# Minibinder design against MazF

MazF from Bacillaceae is an mRNA interferase, a toxin that cleaves RNA. The binding site is a largely hydrophobic surface formed by helices, strands and loops, with polar and charged groups around its rim.

Target sequence: MTSHIPEKGDLAFLDFNPQSGVEQAGHRPCLVLTPSSFNAATGLAFVCPIRSRSHGWPFEVELLEELAIEGYILTDQIKSLDWKARNLRVKGQASESVMQECFDKIHTFL

Starting binder, 73 residues: MIEFSKERRNRIEVAIAIIYIDELYKKLGLSEEETAKALVKTLKRMAKNNPVAKEILELLGKSEEFRKFVEEV

Backbone model:
Amino acid sequence: MTSHIPEKGDLAFLDFNPQSGVEQAGHRPCLVLTPSSFNAATGLAFVCPIRSRSHGWPFEVELLEELAIEGYILTDQIKSLDWKARNLRVKGQASESVMQECFDKIHTFL
Amino acid sequence: MIEFSKERRNRIEVAIAIIYIDELYKKLGLSEEETAKALVKTLKRMAKNNPVAKEILELLGKSEEFRKFVEEV
């Protein structure tokens, strides 16, 4: 049963590893880029990782304190991930302006 | 200009196609069916030289929502 399908704009955490025993490190934050119809059909989602510190790179997009997750979205490090296997847990939504900035930067890679 | 590995570039190209088609068709007010057809058509062109696109098409071909569009070649 896939009642929590990730949606474009979701600010979420995913398990770095399934609970394997040695250390409970918690979740790694990300931004979901792909629409839920795609994510449901494939079992995958394309995401940008989110980092707590800026490295000053032009491809970083800052998330402000008013959002569910703070940090910097790494638009040049898009990954395709099996969201079911990684226990993806949604915490909120990025604003339209954040999403547009991310898409604009990603588009420059072509 | 950033240099990416071929694998990363292939992933980015597919991500862009998915995002762009969804955004454009939503902006134009086109149906979900039209959007799905456009995505499959685009991925088929890309799959000629993009293994990520080929993998995604195979997954879509197994789904109820997209299977008919993948089969329509």

All structures and changes in binding described here are computed, not measured.

The binder lays helix 1 across the site, from target D76 and F109, past F46, to K8. Its N-terminal loop reaches target F59, and helix 3 sits beside target F38 and T42. Each step makes one or more swaps in the best design so far, called the template, and is compared with it.

## The helix 1 and helix 3 faces

Step 1 is R9L/V14A. Binder R9 has no stable partner, while V14 rests on target F46. In silico, affinity is on par with the template, which is kept. L9 only grazes target F109, and A14 only grazes F46. The valine's contact appears dispensable, unless the two swaps offset each other.

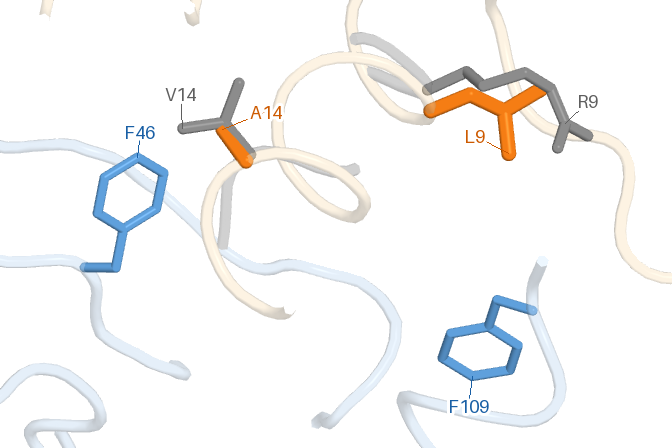
V14A and R9L near target F46 and F109, with old side chains in gray, new ones in orange and target residues in blue. Dashes in these pictures mark polar contacts in a single prediction; only those that persist from model to model count as bonds in the text.

Step 2, V52F/L60S, alters helix 3, where V52 just reaches target F46 and L60 lies against target T42. According to the structural model, the pair sharply decreases binding and is dropped. F52 does pack against F46, but S60 loses its partner, and binder L59 and S63 leave target T42 and A41. Added bulk at one position and lost hydrophobic surface at the other may unseat the helix.

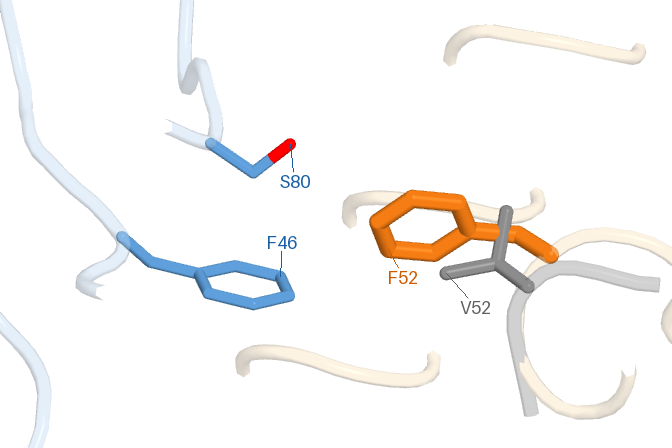
V52F with target F46 and S80.

Step 3 is I2A/E23A/L60D. Binder I2 touches target F59, E23 forms a salt bridge with target K8 and leans on F103, and L60 covers T42. This variant is predicted to bind less tightly than the template and is set aside. A2 and D60 make no lasting contact, and A23 hardly reaches K8. A new hydrogen bond from binder Y20 to target H107 apparently cannot compensate, though no single swap can be blamed.

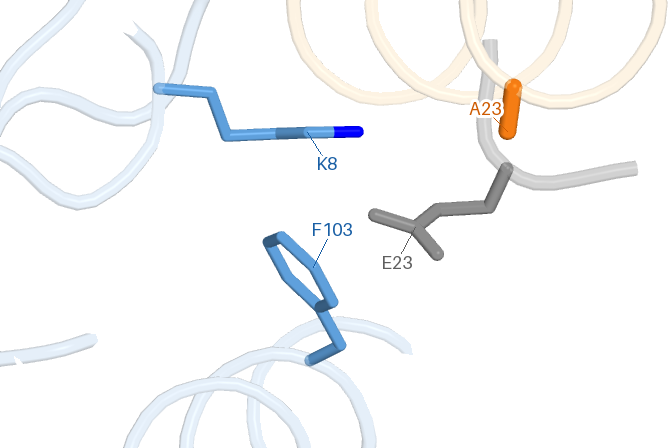
E23A with target K8 and F103.

Step 4, I56V, trims a helix 3 side chain that sits on target F38. Computed affinity matches the template, so the swap is not adopted here. V56 touches both F38 and F46, suggesting that the smaller branched side chain covers this aromatic patch adequately.

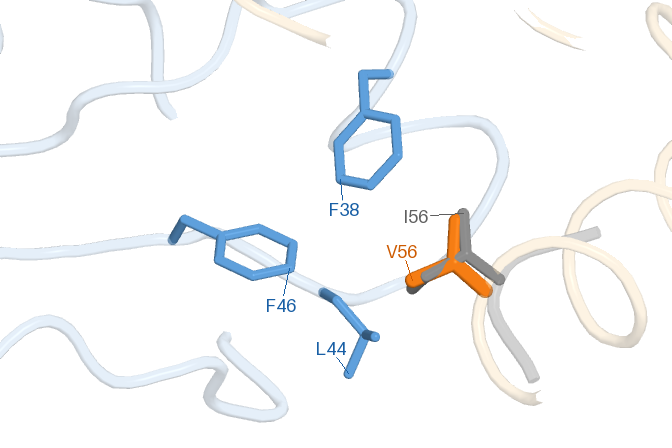
I56V with target F38, L44 and F46.

Step 5 is D22F/S63F. Binder D22 pairs with target K8 and lies against P35, while S63 touches target A41. The model shows a large drop in binding, and the template stands. F22 spreads over target P35, S37 and F38 but cannot form the salt bridge. F63 moves onto T42, which binder L59 and L60 both lose. The rings may be displacing useful contacts.

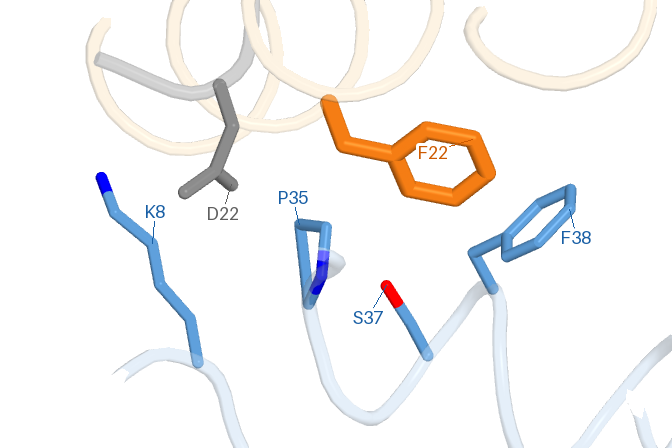
D22F with target K8, P35, S37 and F38.

Step 6 is F4W/E23K. Binder F4 nestles against target D76 and F109, and E23 meets target K8 and F103. The variant is expected to bind more weakly and is not kept. W4 has the same partners as F4, while K23 hydrogen-bonds to target Q100. Losing the salt bridge or fitting in the larger ring could each carry a cost.

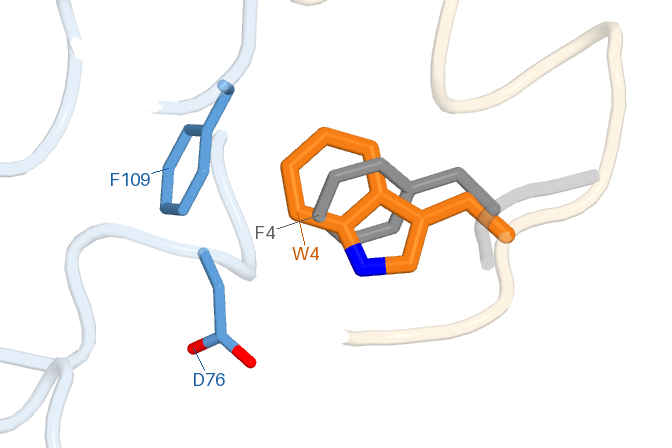
F4W with target D76 and F109.

Step 7 is I18M/L59F. Binder I18 sits among target T34, F38 and F46, and L59 lies on target T42 and L44. In silico, affinity falls far below the template's, and the pair is rejected. The model cannot place this binder reliably, so there are no contacts to interpret. Both swaps preserve hydrophobicity, which hints that shape matters at one or both positions.

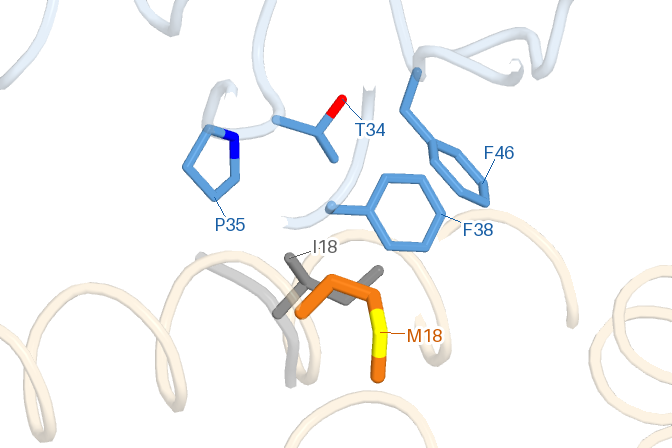
I18M with target T34, P35, F38 and F46.

## The strand edge and the aromatic patch

Step 8 is I2P/R11Q. Binder I2 contacts target F59, while R11 hydrogen-bonds to the backbone of target I78 and lies along K79. According to the model, the pair increases binding, and it becomes the template. P2 touches both F59 and F109. Q11 contacts F46 and hydrogen-bonds to the backbone and side chain of target S80, while binder R8 takes over the I78 bond. A neutral amide may suit the strand beside positively charged K79, and proline may steady the loop, but their contributions are not separated.

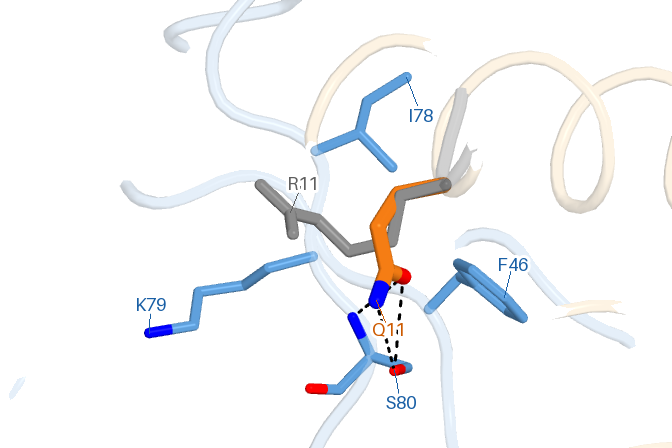
R11Q with target F46, I78, K79 and S80.

Step 9 is R9M/I18Y. Binder R9 skims target F109 and L110, while I18 contacts target T34, P35, F38 and F46. The variant is predicted to bind much less tightly and is discarded. M9 stays peripheral. Y18 loses F46, and binder I12 and I19 lose target I78 and L33. Tyrosine is probably too bulky here, propping helix 1 away from the surface.

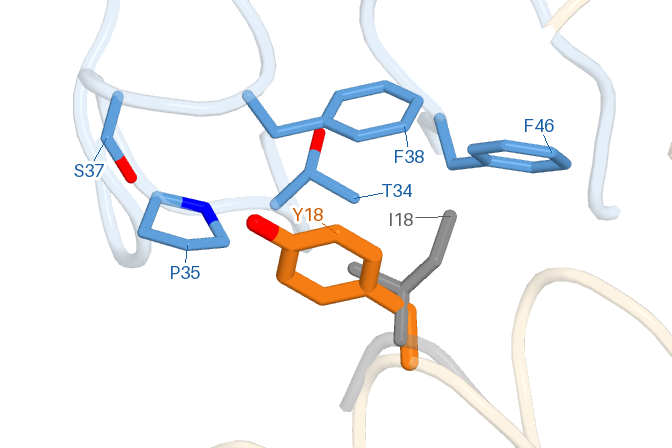
I18Y with target T34, P35, S37, F38 and F46.

Step 10 is M1F/R8M. Binder M1 lies on target F109, and R8 rests against target Q77 and hydrogen-bonds to the Q77 and I78 backbone. Computed affinity is about level, so the template is unchanged. F1 shifts to target F59, and M8 only brushes I78. The arginine's bonds may be worth little on balance, or F1 may make up for them.

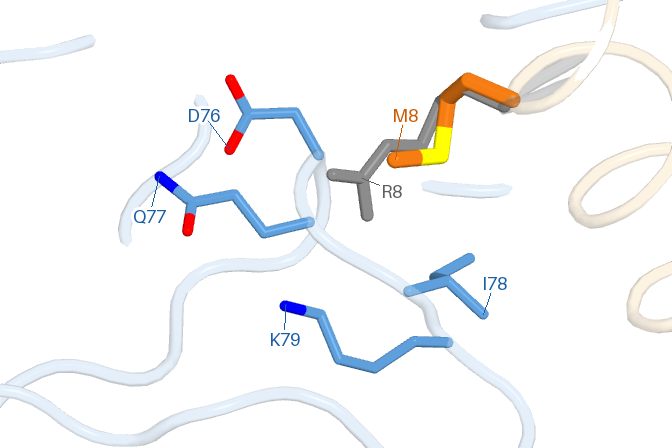
R8M with target D76, Q77, I78 and K79.

Step 11 is M1I/L59N, replacing the binder's contacts with target F109 and with T42 and L44, respectively. The model shows decreased binding, and neither swap is kept. I1 moves to target T108, N59 retains only T42, and binder R8 loses its I78 bond. Asparagine may be too short and polar to cover L44.

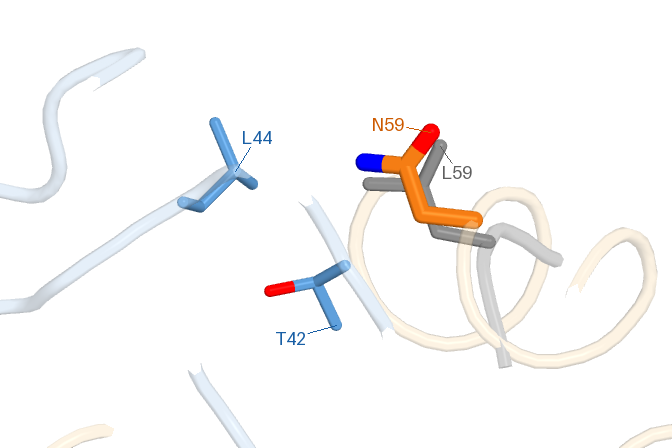
L59N with target T42 and L44.

Step 12 is R8Q alone, replacing the arginine bonded to the backbone of target Q77 and I78. This variant is predicted to bind more tightly and becomes the template. Q8 has no persistent partner in this structure, although binder I12 gains target L110. The contacts do not clearly explain the gain. Removing a positive charge near target K79 might help, but R8M also did so, alongside M1F, without net benefit.

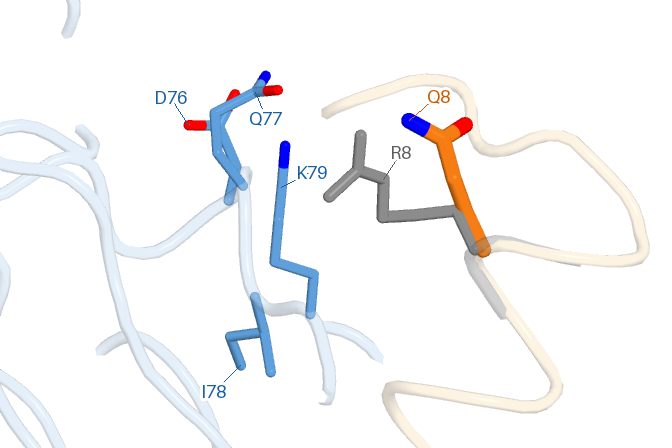
R8Q with target D76, Q77, I78 and K79.

Step 13 is V14G/I18R. Both binder residues touch target F46, and I18 also meets T34 and F38. In silico, affinity declines steeply, and the template is retained. Neither new residue holds a contact, the binder shifts, and its P2 loses target D76 and F109. Arginine likely suits this hydrophobic patch poorly, while glycine removes a side chain and can destabilize a helix.

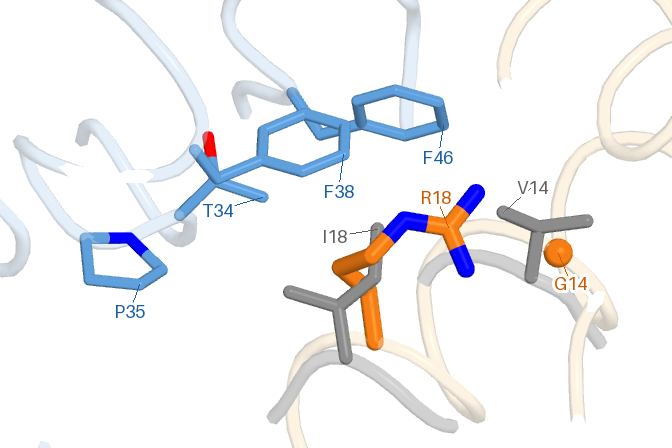
I18R and V14G with target T34, P35, F38 and F46.

## The rim and the length of helix 1

Step 14 is M1S/I56V/L59R. Binder M1 lightly touches target F59, T108 and F109, I56 covers target F38 and F46, and L59 covers T42 and L44. According to the model, binding increases, and all three swaps enter the template. S1 remains marginal and V56 keeps both rings. R59 still lies over T42 and L44, adding a hydrogen bond to the T42 backbone and a salt bridge with target D82. Binder Q8 now bonds to the target's I78 backbone. R59 is the likeliest contributor, since its long stem can stand in for leucine while its tip reaches polar partners, but it is never tested alone.

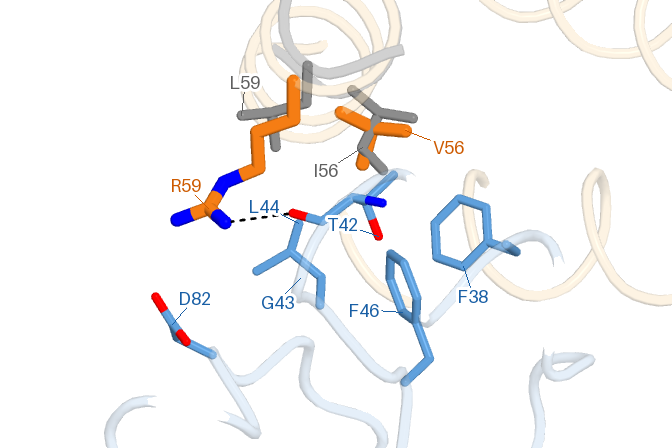
L59R and I56V with target F38, T42, G43, L44, F46 and D82.

Step 15 is E23K alone. In this template, binder E23 leans on target F103 and no longer bridges to K8. The variant is expected to bind about as tightly and is not carried forward. K23 only skirts target Q100 and F103. Charge here seems unimportant in this background, which casts some suspicion on F4W in step 6, although that template still had the bridge.

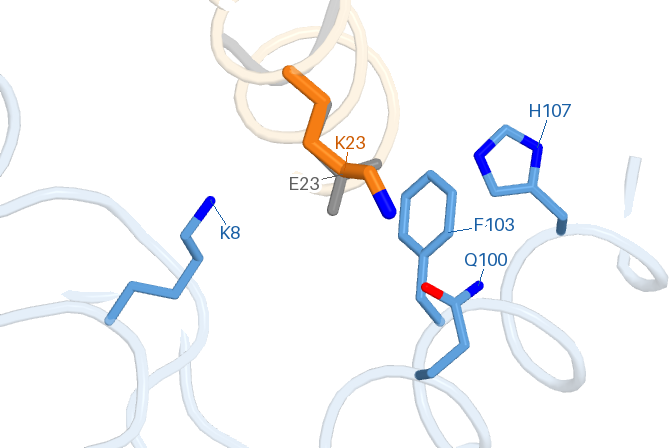
E23K with target K8, Q100, F103 and H107.

Step 16, I19M, changes a binder residue lying against target L33 and F103. Computed affinity is on par with the template, which stays. M19 keeps both partners and adds target I106, while binder E23 loses F103. This patch appears to accept either hydrophobic side chain.

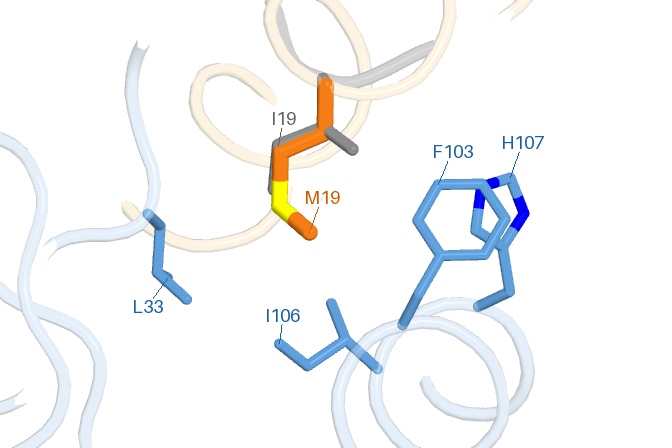
I19M with target L33, F103, I106 and H107.

Step 17 is S1P/F4S. Binder S1 scarcely meets target T108, whereas F4 packs against target D76 and F109. The model shows weaker binding, and the pair is dropped. S4 makes no stable contact, P1 takes up target F59, and binder P2 moves from F109 to target W57. Losing the phenyl ring probably leaves the loop without its anchor.

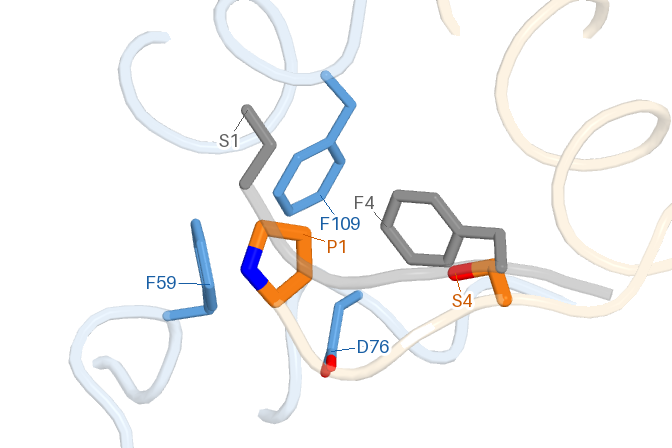
S1P and F4S with target F59, D76 and F109, with the old binder laid onto the new pose.

Step 18 is A15P/Y20R. Binder A15 tucks against target F46 and I78, and Y20 grazes target H107. The variant is predicted to bind less tightly and is not adopted. R20 is similarly peripheral, but P15 loses I78, and binder Q8 and Q11 lose contacts along target Q77 to K79. A mid-helix proline plausibly distorts the segment facing this strand.

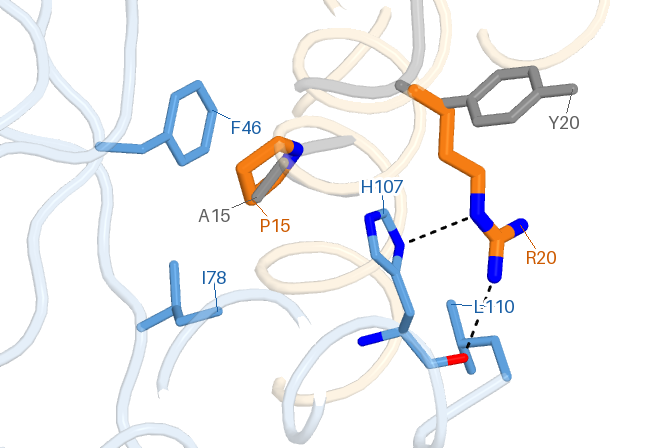
A15P and Y20R with target F46, I78, H107 and L110.

Step 19 is Q11M/S63K. Binder Q11 lies along target K79 and hydrogen-bonds to S80, and S63 touches target A41. In silico, affinity is essentially unchanged, and the template remains. K63 keeps A41, while M11 packs against target F46, I78, K79 and S80. Broader packing seems able to replace the glutamine's hydrogen bonds.

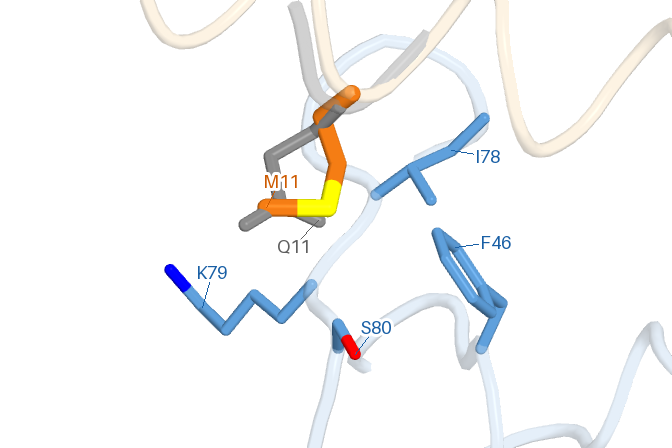
Q11M with target F46, I78, K79 and S80.

## The assembled interface

The best design is the step 14 template, carrying M1S/I2P/R8Q/R11Q/I56V/L59R. It is predicted to bind far better than the starting binder, and its interface is modelled with confidence.

Final sequence: SPEFSKEQRNQIEVAIAIIYIDELYKKLGLSEEETAKALVKTLKRMAKNNPVAKEVLERLGKSEEFRKFVEEV

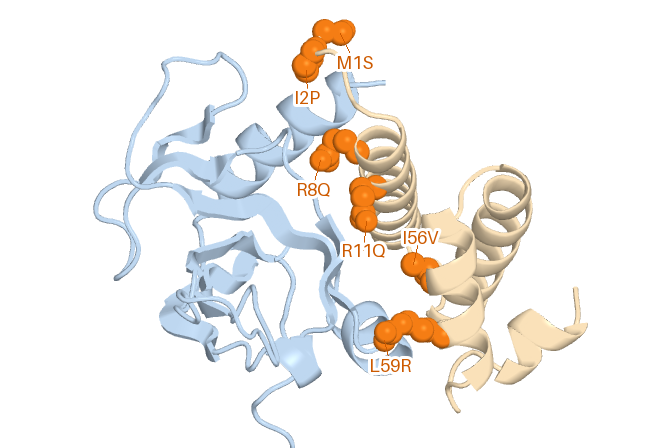
The final complex, with the target in pale blue, the binder in pale orange and side chains that differ from the start as orange spheres.

## What MazF wants from a binder

The predictions favor a continuous hydrophobic face on an intact helix 1. Binder I12 and I16 cover the target's C-terminal end around L110, A15 fits against F46 and I78, and isoleucine or methionine at 19 covers L33 and F103. Isoleucine looks especially well suited to position 18, among target T34, F38 and F46. Every variant replacing it fares much worse in the model, though each also carries a second swap.

Along the target's I78 to S80 strand, the predictions favor glutamine at binder position 8 and a neutral glutamine or methionine at 11. In the N-terminal loop, they favor P2 and F4 against target F109. On helix 3, they favor valine or isoleucine at 56, leucine at 60, and arginine at 59 to span target L44 and reach D82. Binder D22 retains its salt bridge with target K8, while position 23 appears more tolerant.

The changes to avoid, judging mostly from combined swaps, are bulky or charged residues at binder position 18, proline or glycine in the middle of helix 1, small polar replacements at 4, 59 and 60, and added aromatic rings at 22, 52, 59 and 63.